# Mutating a nanobody against the Acinetobacter DsrH like protein

The target, DsrH like protein from Acinetobacter: MNRTLYLVQCCSSSTQNILAKLKQIYSDHDHVVFLGESVATLNQADLAPFSQRYCLETEQVLLNPDLVSTLTLLNYAQFADLVLQFERCISLK

The starting nanobody, numbered sequentially along its chain: QWQLVESGGGLVQAGGSLRLSCTASGFTISSFHMGWYRQTAGNEREWVAFISIFGITAYADSVKGRFTISRDNAKNTVYLQMNSLKPEDTAVYYCAARGSSEDDSGLYWGQGTPVTVSS

Folding the sequences together gives this model.
């Protein structure tokens, strides 16, 4: 079973288009990391389709406070581990 | 004909420094996450350092403050600067490139460069 790690690292104006694309290809075995400006625009409905979801600890301040408990925070070493260990890693920009 | 070729390994005294290089051919590293691993005989490869396509760097706890990863996209090369070397840093060091697109999301390895740190 091949799992994909998705990295969402896009500007705020592109975030909804990227989420719509991700929703079409994401399966329950997949993981997603939200990075940069995309973090600041997220709401609960945006996250609901993505069961294994992450944000960097260094970008936690960008999250809506209500979302912090609904995803996993990564330090940089944990992020590197995910990127290097998954069978597939795809950046959506 | 994609290759990663490591160089710069060798014998060094404890407390010394080495700079490892990893040069790619057949692809451009600017669209790849890059990393360094190391392996001692009889053990699994251990992650050492990472640099993402957007400039995030990360290090294993055992090397933080001593090792620095960098990339030079113009030379298609990733470096590992290793300072304050210890005997426990002795290993074969491998460069890894992780693709970042749907068409190329795989993980590619170099052949390795041996590093020996004598006490």
């Amino acid at each position: 079973m091949n799992r994909t790690l998705y990295l969402v690292q896009c500007c705020s104006s592109s975030t909804q288009n990227i989420l719509a694309k991700l929703k079409q290809i994401y399966s329950d075995h997949d993981h997603v990391v939200f990075l940069g400006e995309s973090v600041a625009t997220l709401n609960q409905a945006d996250l609901a389709p993505f069961s294994q979801r992450y944000c960097l600890e260094t970008e936690q301040v960008l999250l809506n406070p209500d979302l912090v408990s609904t995803l996993t925070l990564l330090n940089y070493a944990q992020f590197a581990d995910l990127v290097l260990q998954f069978e597939r890693c795809i950046s959506l920009k | 004909q994609w290759q990663l070729v490591e160089s710069g390994g060798g014998l060094v005294q404890a407390g010394g420094s080495l700079r490892l290089s990893c040069t790619a051919s057949g692809f451009t590293i600017s669209s790849f996450h890059m990393g360094w691993y190391r392996q001692t005989a009889g053990n699994e490869r251990e992650w050492v350092a990472f640099i993402s396509i957007f400039g995030i760097t990360a290090y294993a706890d055992s090397v933080k403050g001593r090792f620095t990863i960098s990339r030079d996209n113009a030379k298609n090369t990733v470096y590992l600067q290793m300072n304050s070397l210890k005997p426990e840093d002795t290993a074969v060091y491998y460069c890894a490139a992780r693709g970042s697109s749907e068409d190329d999301s795989g993980l590619y390895w170099g052949q390795g460069t041996p590093v020996t740190v004598s006490s």

All structures and effects on binding described here were predicted by computer rather than measured.

## CDR3 and the neighbouring binding surface

The first step, R98K+S105R in the nanobody's CDR3 loop, was predicted to weaken binding. In the starting design, R98 hydrogen-bonded to the backbone of target V83, L84, F86 and E87, while S105 rested against target R88 and C89. The variant could not be placed reliably on the target. Lysine may have lacked arginine's spread of hydrogen-bond donors, or R105 may have been repelled by target R88.

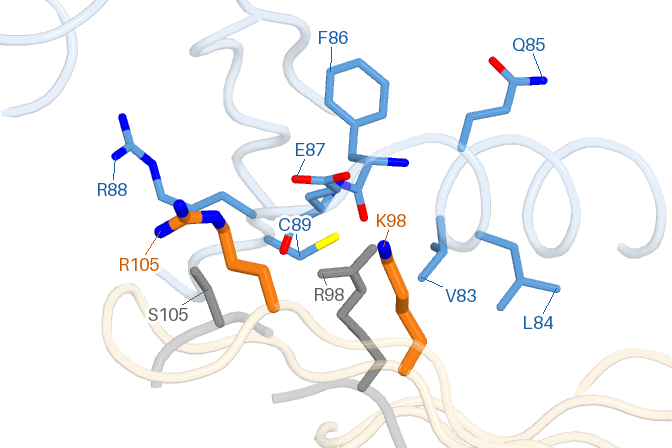
R98K+S105R near target V83 to C89, with old side chains in gray, new ones in orange and target residues in blue. These views use one predicted model apiece and draw its polar contacts as dashes; the text counts only contacts that most of the models share.

With H33S+S105W, again made from the starting design, the modelled interface deteriorated. H33 in CDR1 had leaned on V83 in a target helix, a contact that serine might be too short to keep, and tryptophan added bulk at the position facing target R88. No dependable binding geometry emerged to tell these explanations apart.

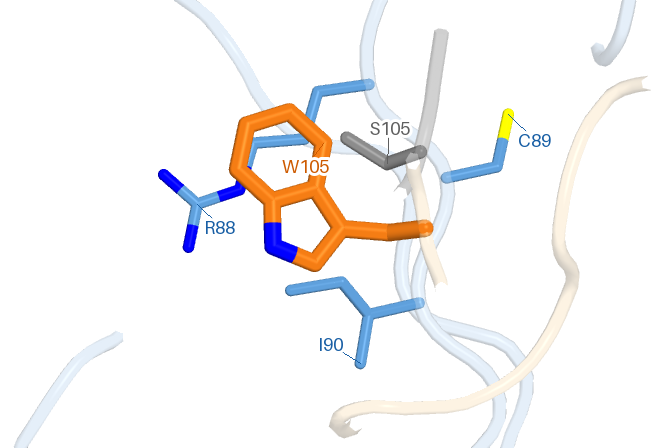
S105W beside target R88, C89 and I90.

F50Y+I56V+G99A was also predicted to weaken binding. In CDR2, F50 had covered a hydrophobic patch of target F79, A80, V83 and L84, and I56 had met target Y76 and F79. G99 in CDR3 had only grazed target C89. The new contacts were uncertain, but a buried hydroxyl, a shorter side chain or a less flexible loop could each have carried a cost.

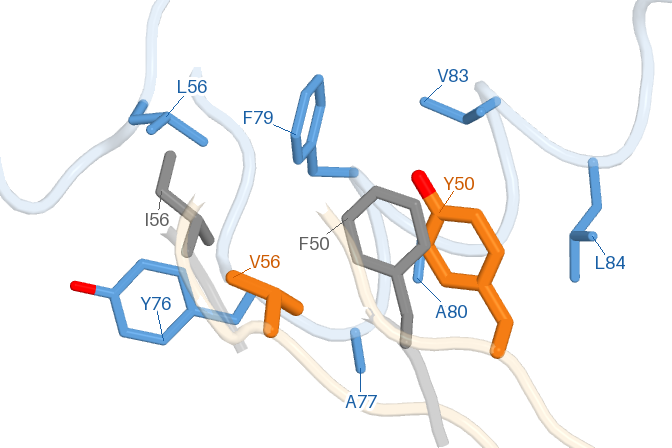
F50Y+I56V with target residues including Y76, F79, A80, V83 and L84.

Y59N+L107I left predicted binding essentially unchanged, and the starting design remained the running best. In CDR2, Y59 had brushed target A77, whereas asparagine found no lasting partner. In CDR3, isoleucine skimmed target L84 just as leucine had. Framework residue W47 gained a contact with that same L84, with no evident net benefit.

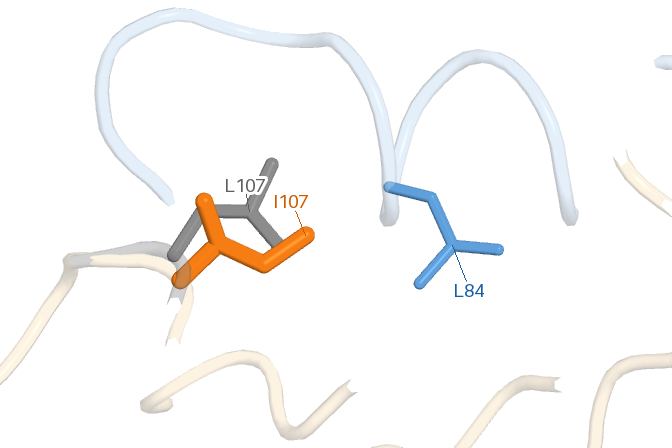
L107I next to target L84.

S100D, alone in CDR3, was predicted to strengthen binding and gave a new running best. Serine had already formed a backbone-to-backbone hydrogen bond with S91 in a target strand. Aspartate kept it, added a further hydrogen bond to S91 and settled against target C89. The gain belonged to this mutation, and probably came from a closer fit along the strand.

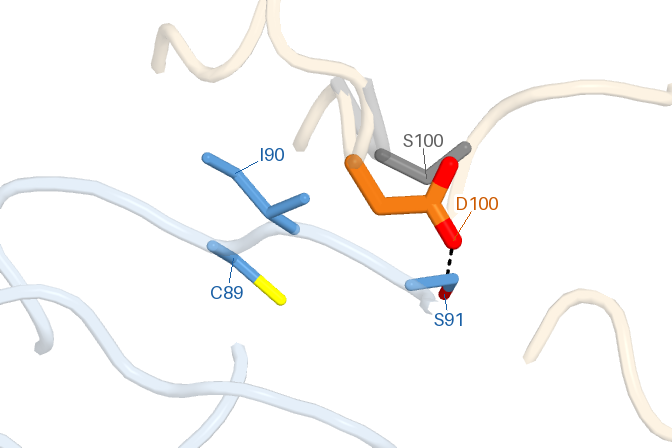
S100D alongside target C89, I90 and S91.

## CDR2 and the patch around target Q9, L35 and F79

The modelled interface deteriorated when F54W+T57P+R98Q was added to that design. F54 in CDR2 had sat against target L7, Q9 and L35, whereas tryptophan met Q9 and F79. Position 57 stayed at the fringe of target Y76. Glutamine kept R98's packing with target V83 and C89 but lost its hydrogen bonds to the target backbone, a plausible cause of the decline. Other contacts shifted too, with the binder's F50 and S52 engaging target Y76 and I56 leaving target F79.

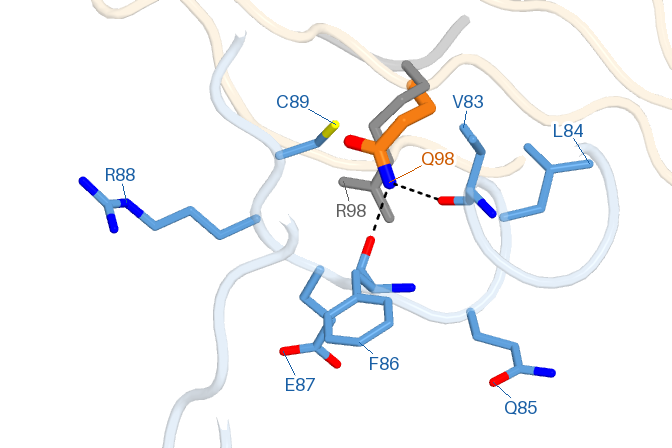
R98Q beside the target segment from V83 to C89.

F54L+L107F was predicted to weaken binding sharply. Leucine removed the aromatic ring that had lain against target L7, Q9 and L35, while phenylalanine enlarged a residue at the edge of target L84. Lost packing or new crowding could have been responsible, but the variant's placement was too uncertain to say.

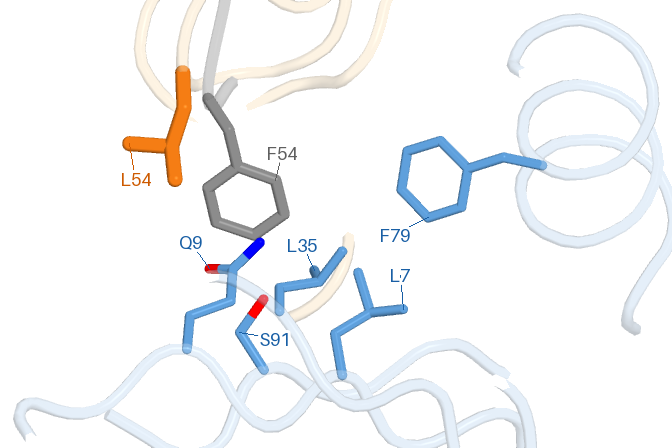
F54L among target L7, Q9, L35, F79 and S91.

With S52A+F54W, the modelled interface improved, and both mutations joined the running best. W54 kept the contacts with target Q9 and L35 and exchanged L7 for F79, while alanine gave up serine's faint touch on F79. The binder's D100 lost its extra hydrogen bond, and S105 slipped away from target C89. The larger ring may have filled this patch better, perhaps helped by a smaller neighbour at 52, though the step did not separate the two.

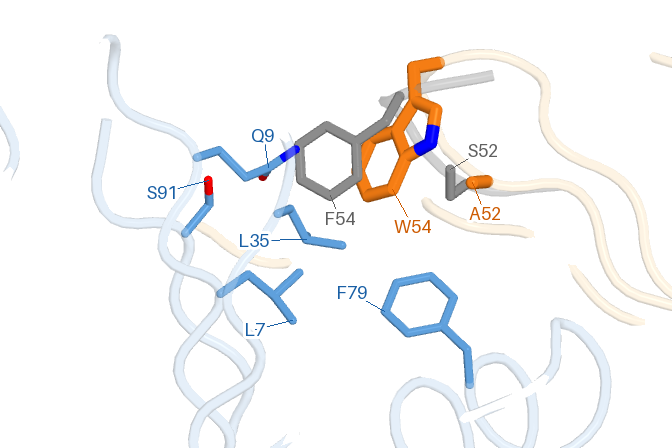
S52A+F54W with target L7, Q9, L35, F79 and S91.

## The target's strand and helical face

F50M+D100Y made the modelled interface deteriorate badly, leaving no trustworthy arrangement of the two proteins. Methionine replaced the flat ring lying on target F79, A80, V83 and L84 with a flexible chain. Tyrosine put a large ring where the compact D100 had fitted against target C89 and S91. Either could have unsettled the complex.

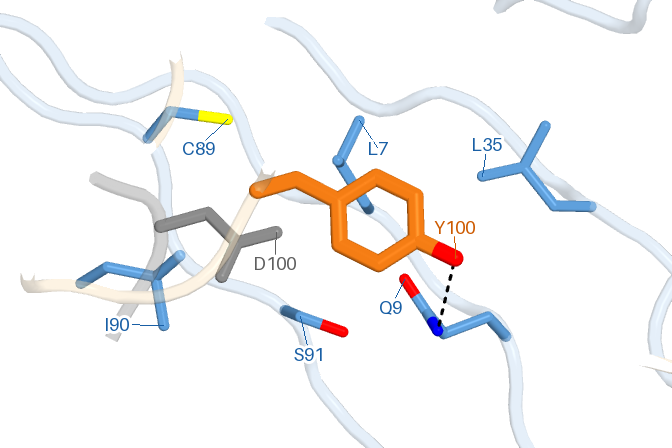
D100Y near target C89 to S91, with L7, Q9 and L35 also drawn.

T57P+D100S+D103E was predicted to weaken binding greatly. Serine kept the backbone bond to target S91 but lost aspartate's packing there. Position 57 still only grazed target Y76, and position 103 in CDR3 had no consistent partner before or after. Meanwhile, the binder's W54 left target Q9 and L35 and, along with F50, picked up target Y76. The earlier T57P variant had shifted similarly, suggesting that proline's constrained backbone altered how CDR2 sat, although it was never tried alone.

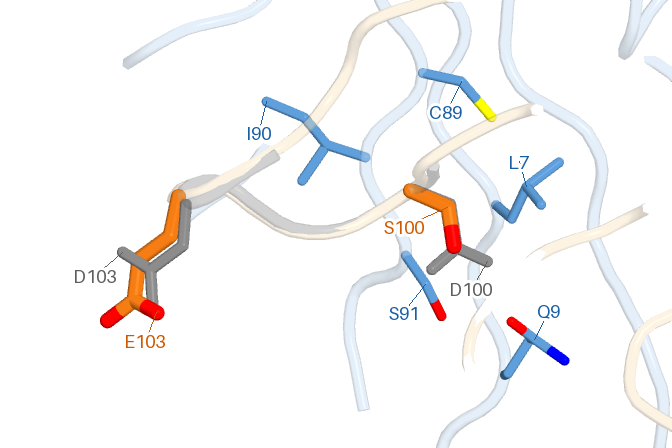
D100S+D103E with target L7, Q9 and C89 to S91.

A large deterioration of the modelled interface followed G99Y+D100Y. Glycine had made only glancing contact with target C89, while D100 had lain along C89 and S91. The tyrosines could not be located with confidence, but adjacent bulky rings may have prevented CDR3 from approaching closely enough for backbone hydrogen bonding.

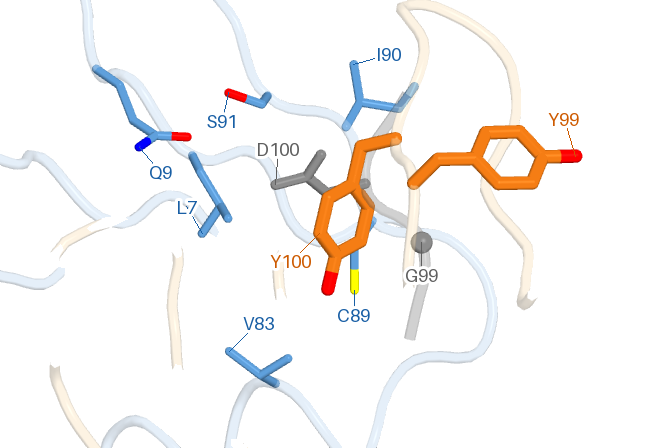
G99Y+D100Y with target residues including V83, C89, I90 and S91.

W54F+G99I+D100S was likewise predicted to weaken binding severely, and yielded no clear binding mode. It reversed the substitutions facing target Q9, L35 and F79 and target C89 and S91. Because F54 and S100 had both been compatible with a defined complex at the start, suspicion fell partly on the branched isoleucine replacing a flexible glycine. The reversions could also have contributed.

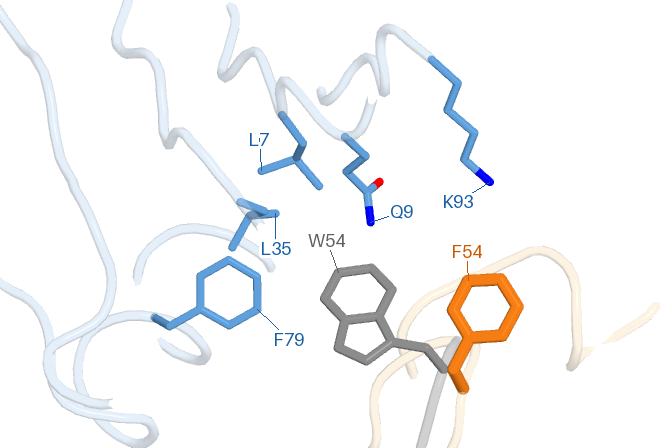
W54F, with the variant laid onto the earlier design's pose, near target L7, Q9, L35, F79 and K93.

After F50W+W54Y+S101T, the modelled interface deteriorated steeply. The ring on the target's helical face grew, the ring against target Q9, L35 and F79 shrank, and a CDR3 serine that had brushed target C89 and I90 gained a methyl group. The resulting contacts were unresolved. One reading is that ring size and shape mattered, beyond simply being aromatic.

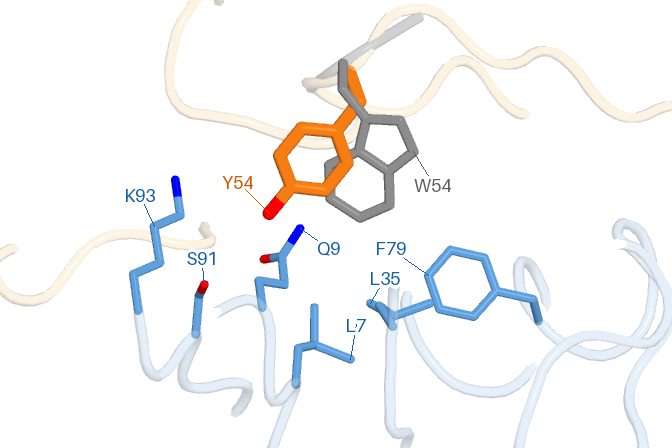
W54Y, superimposed on the earlier design's pose, with target residues including Q9, L35 and F79.

F32Y+T57I+S105D was predicted to strengthen binding, and all three mutations were carried forward. Serine had merely rested against R88 in a target loop, whereas aspartate formed a salt bridge with it and also reached target I90. Position 32 in CDR1 remained without a stable contact, and I57 skimmed target Y76 as threonine had. The charge pairing was the likeliest explanation, consistent with the earlier S105R and S105W variants, but no step isolated it.

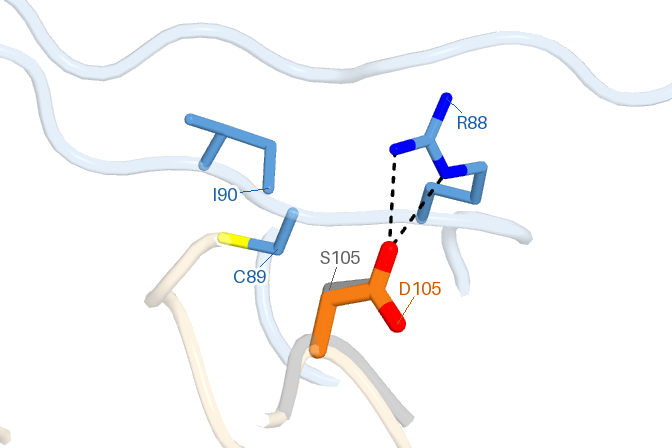
S105D beside target R88, C89 and I90.

## Around the target helix from Y76 to L84

The modelled interface deteriorated markedly with H33F+G35L+S101F. In CDR1, F33 added target F79 to histidine's contact with V83, and the new leucine pressed on target A80 and L84, where glycine had hardly reached L84. F101 only brushed target C89. However, the binder's F50 lost target V83 and L84 and gained Y76, while D100 lost target C89. The extra bulk in CDR1 may have displaced F50 from part of its hydrophobic patch.

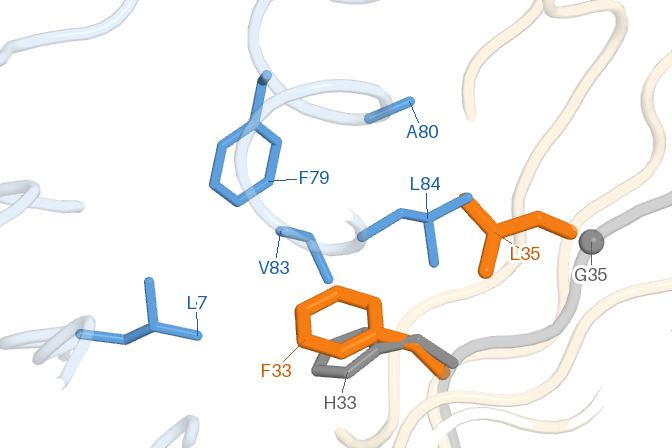
H33F+G35L with target L7, F79, A80, V83 and L84.

A58L, a single mutation in CDR2, was predicted to weaken binding. Leucine lay against target Y76 as alanine had, but the binder's I56 lost its contact with that tyrosine. New contacts from the binder's Y37, W47 and R98, to target D81, Y76 and L84 respectively, did not compensate. Alanine's small size probably let it share Y76 with I56.

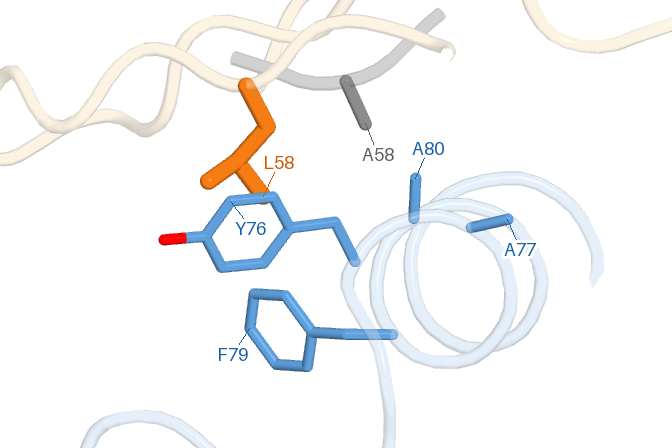
A58L next to target Y76, A77, F79 and A80.

H33I+R98L was predicted to weaken binding substantially. Both original residues had touched target V83, and R98 had hydrogen-bonded to the backbone of target V83 and F86. No reliable complex was obtained, but a leucine side chain cannot make those bonds. The result echoed the lysine and glutamine variants, although each replacement of R98 came with other mutations.

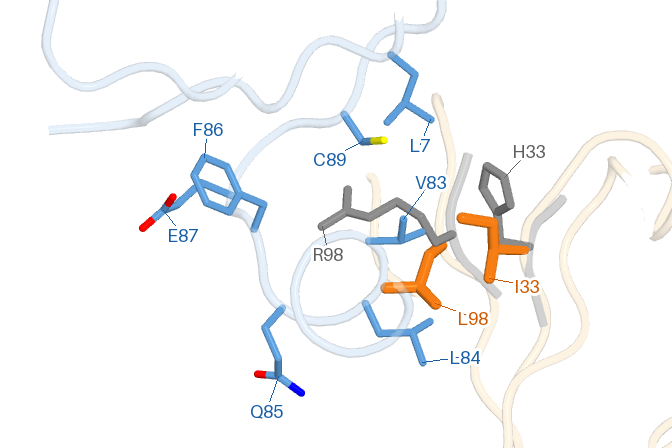
H33I+R98L, overlaid on the earlier design's pose, with target residues including V83, F86 and C89.

With T28S+L107M, the modelled interface improved, and the pair entered the running best. Position 28 in CDR1 had no persistent target contact in either form, and methionine grazed target L84 just as leucine had, so the mutated residues' own contacts did not explain the gain. Elsewhere, the binder's W47 gained a hydrogen bond to target D81 and packing against L84, while D105 traded its contact with target I90 for a backbone-to-backbone hydrogen bond with C89. The effect may have been indirect.

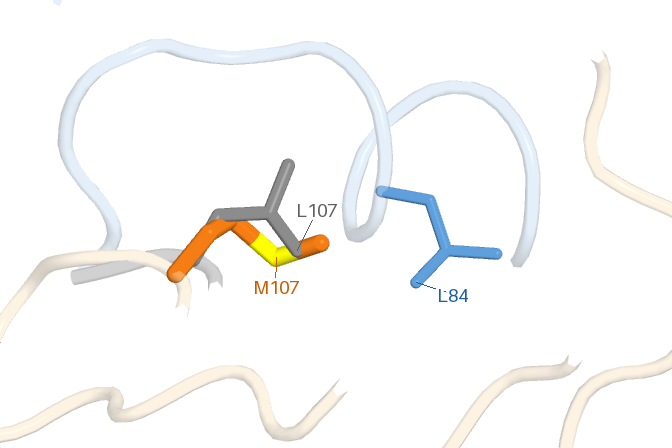
L107M next to target L84.

## What this target wants from a binder

The best design overall carried T28S+F32Y+S52A+F54W+T57I+S100D+S105D+L107M. Its interface was modelled with confidence, and its predicted binding was far stronger than that of the starting nanobody.

Its sequence: QWQLVESGGGLVQAGGSLRLSCTASGFSISSYHMGWYRQTAGNEREWVAFIAIWGIIAYADSVKGRFTISRDNAKNTVYLQMNSLKPEDTAVYYCAARGDSEDDDGMYWGQGTPVTVSS

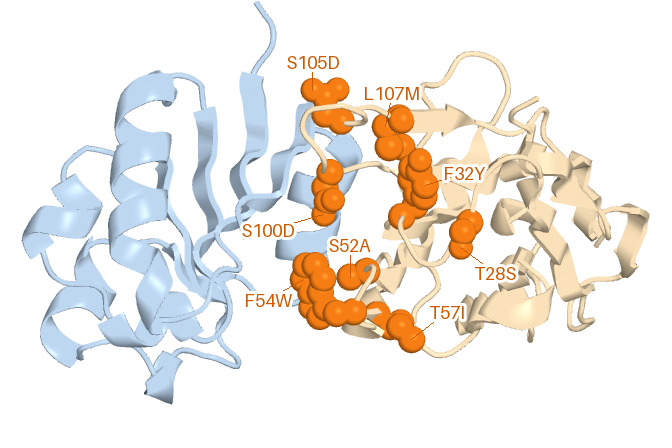
The whole final complex, with the target in pale blue, the binder in pale orange and side chains that differ from the start as orange spheres.

On the target's helical face, the predictions favored a closely fitted, largely hydrophobic surface. The binder's F50 covered target F79, A80, V83 and L84, with I56 and a small A58 against target Y76 and H33 against target V83. Framework aromatics Y37 and W47 added both packing and hydrogen bonds. Towards target Q9, L35 and F79, the preferred combination was tryptophan at 54 with alanine at 52.

Along the target's loop and strand, the predictions favored polar side chains in CDR3: arginine at 98 to bond with the backbone of target V83 and F86, a compact aspartate at 100 against target C89 and S91, and aspartate at 105 to pair with target R88.

They disfavored variants that replaced the binder's F50, R98 or H33, enlarged G35, A58 or G99, or put proline at 57 or tyrosine at 100. Of these, only A58L was tried alone, so the rest are warnings drawn from combinations. Added contacts were no guarantee of better predicted binding, particularly when F50, W54 or I56 lost its partners in the process.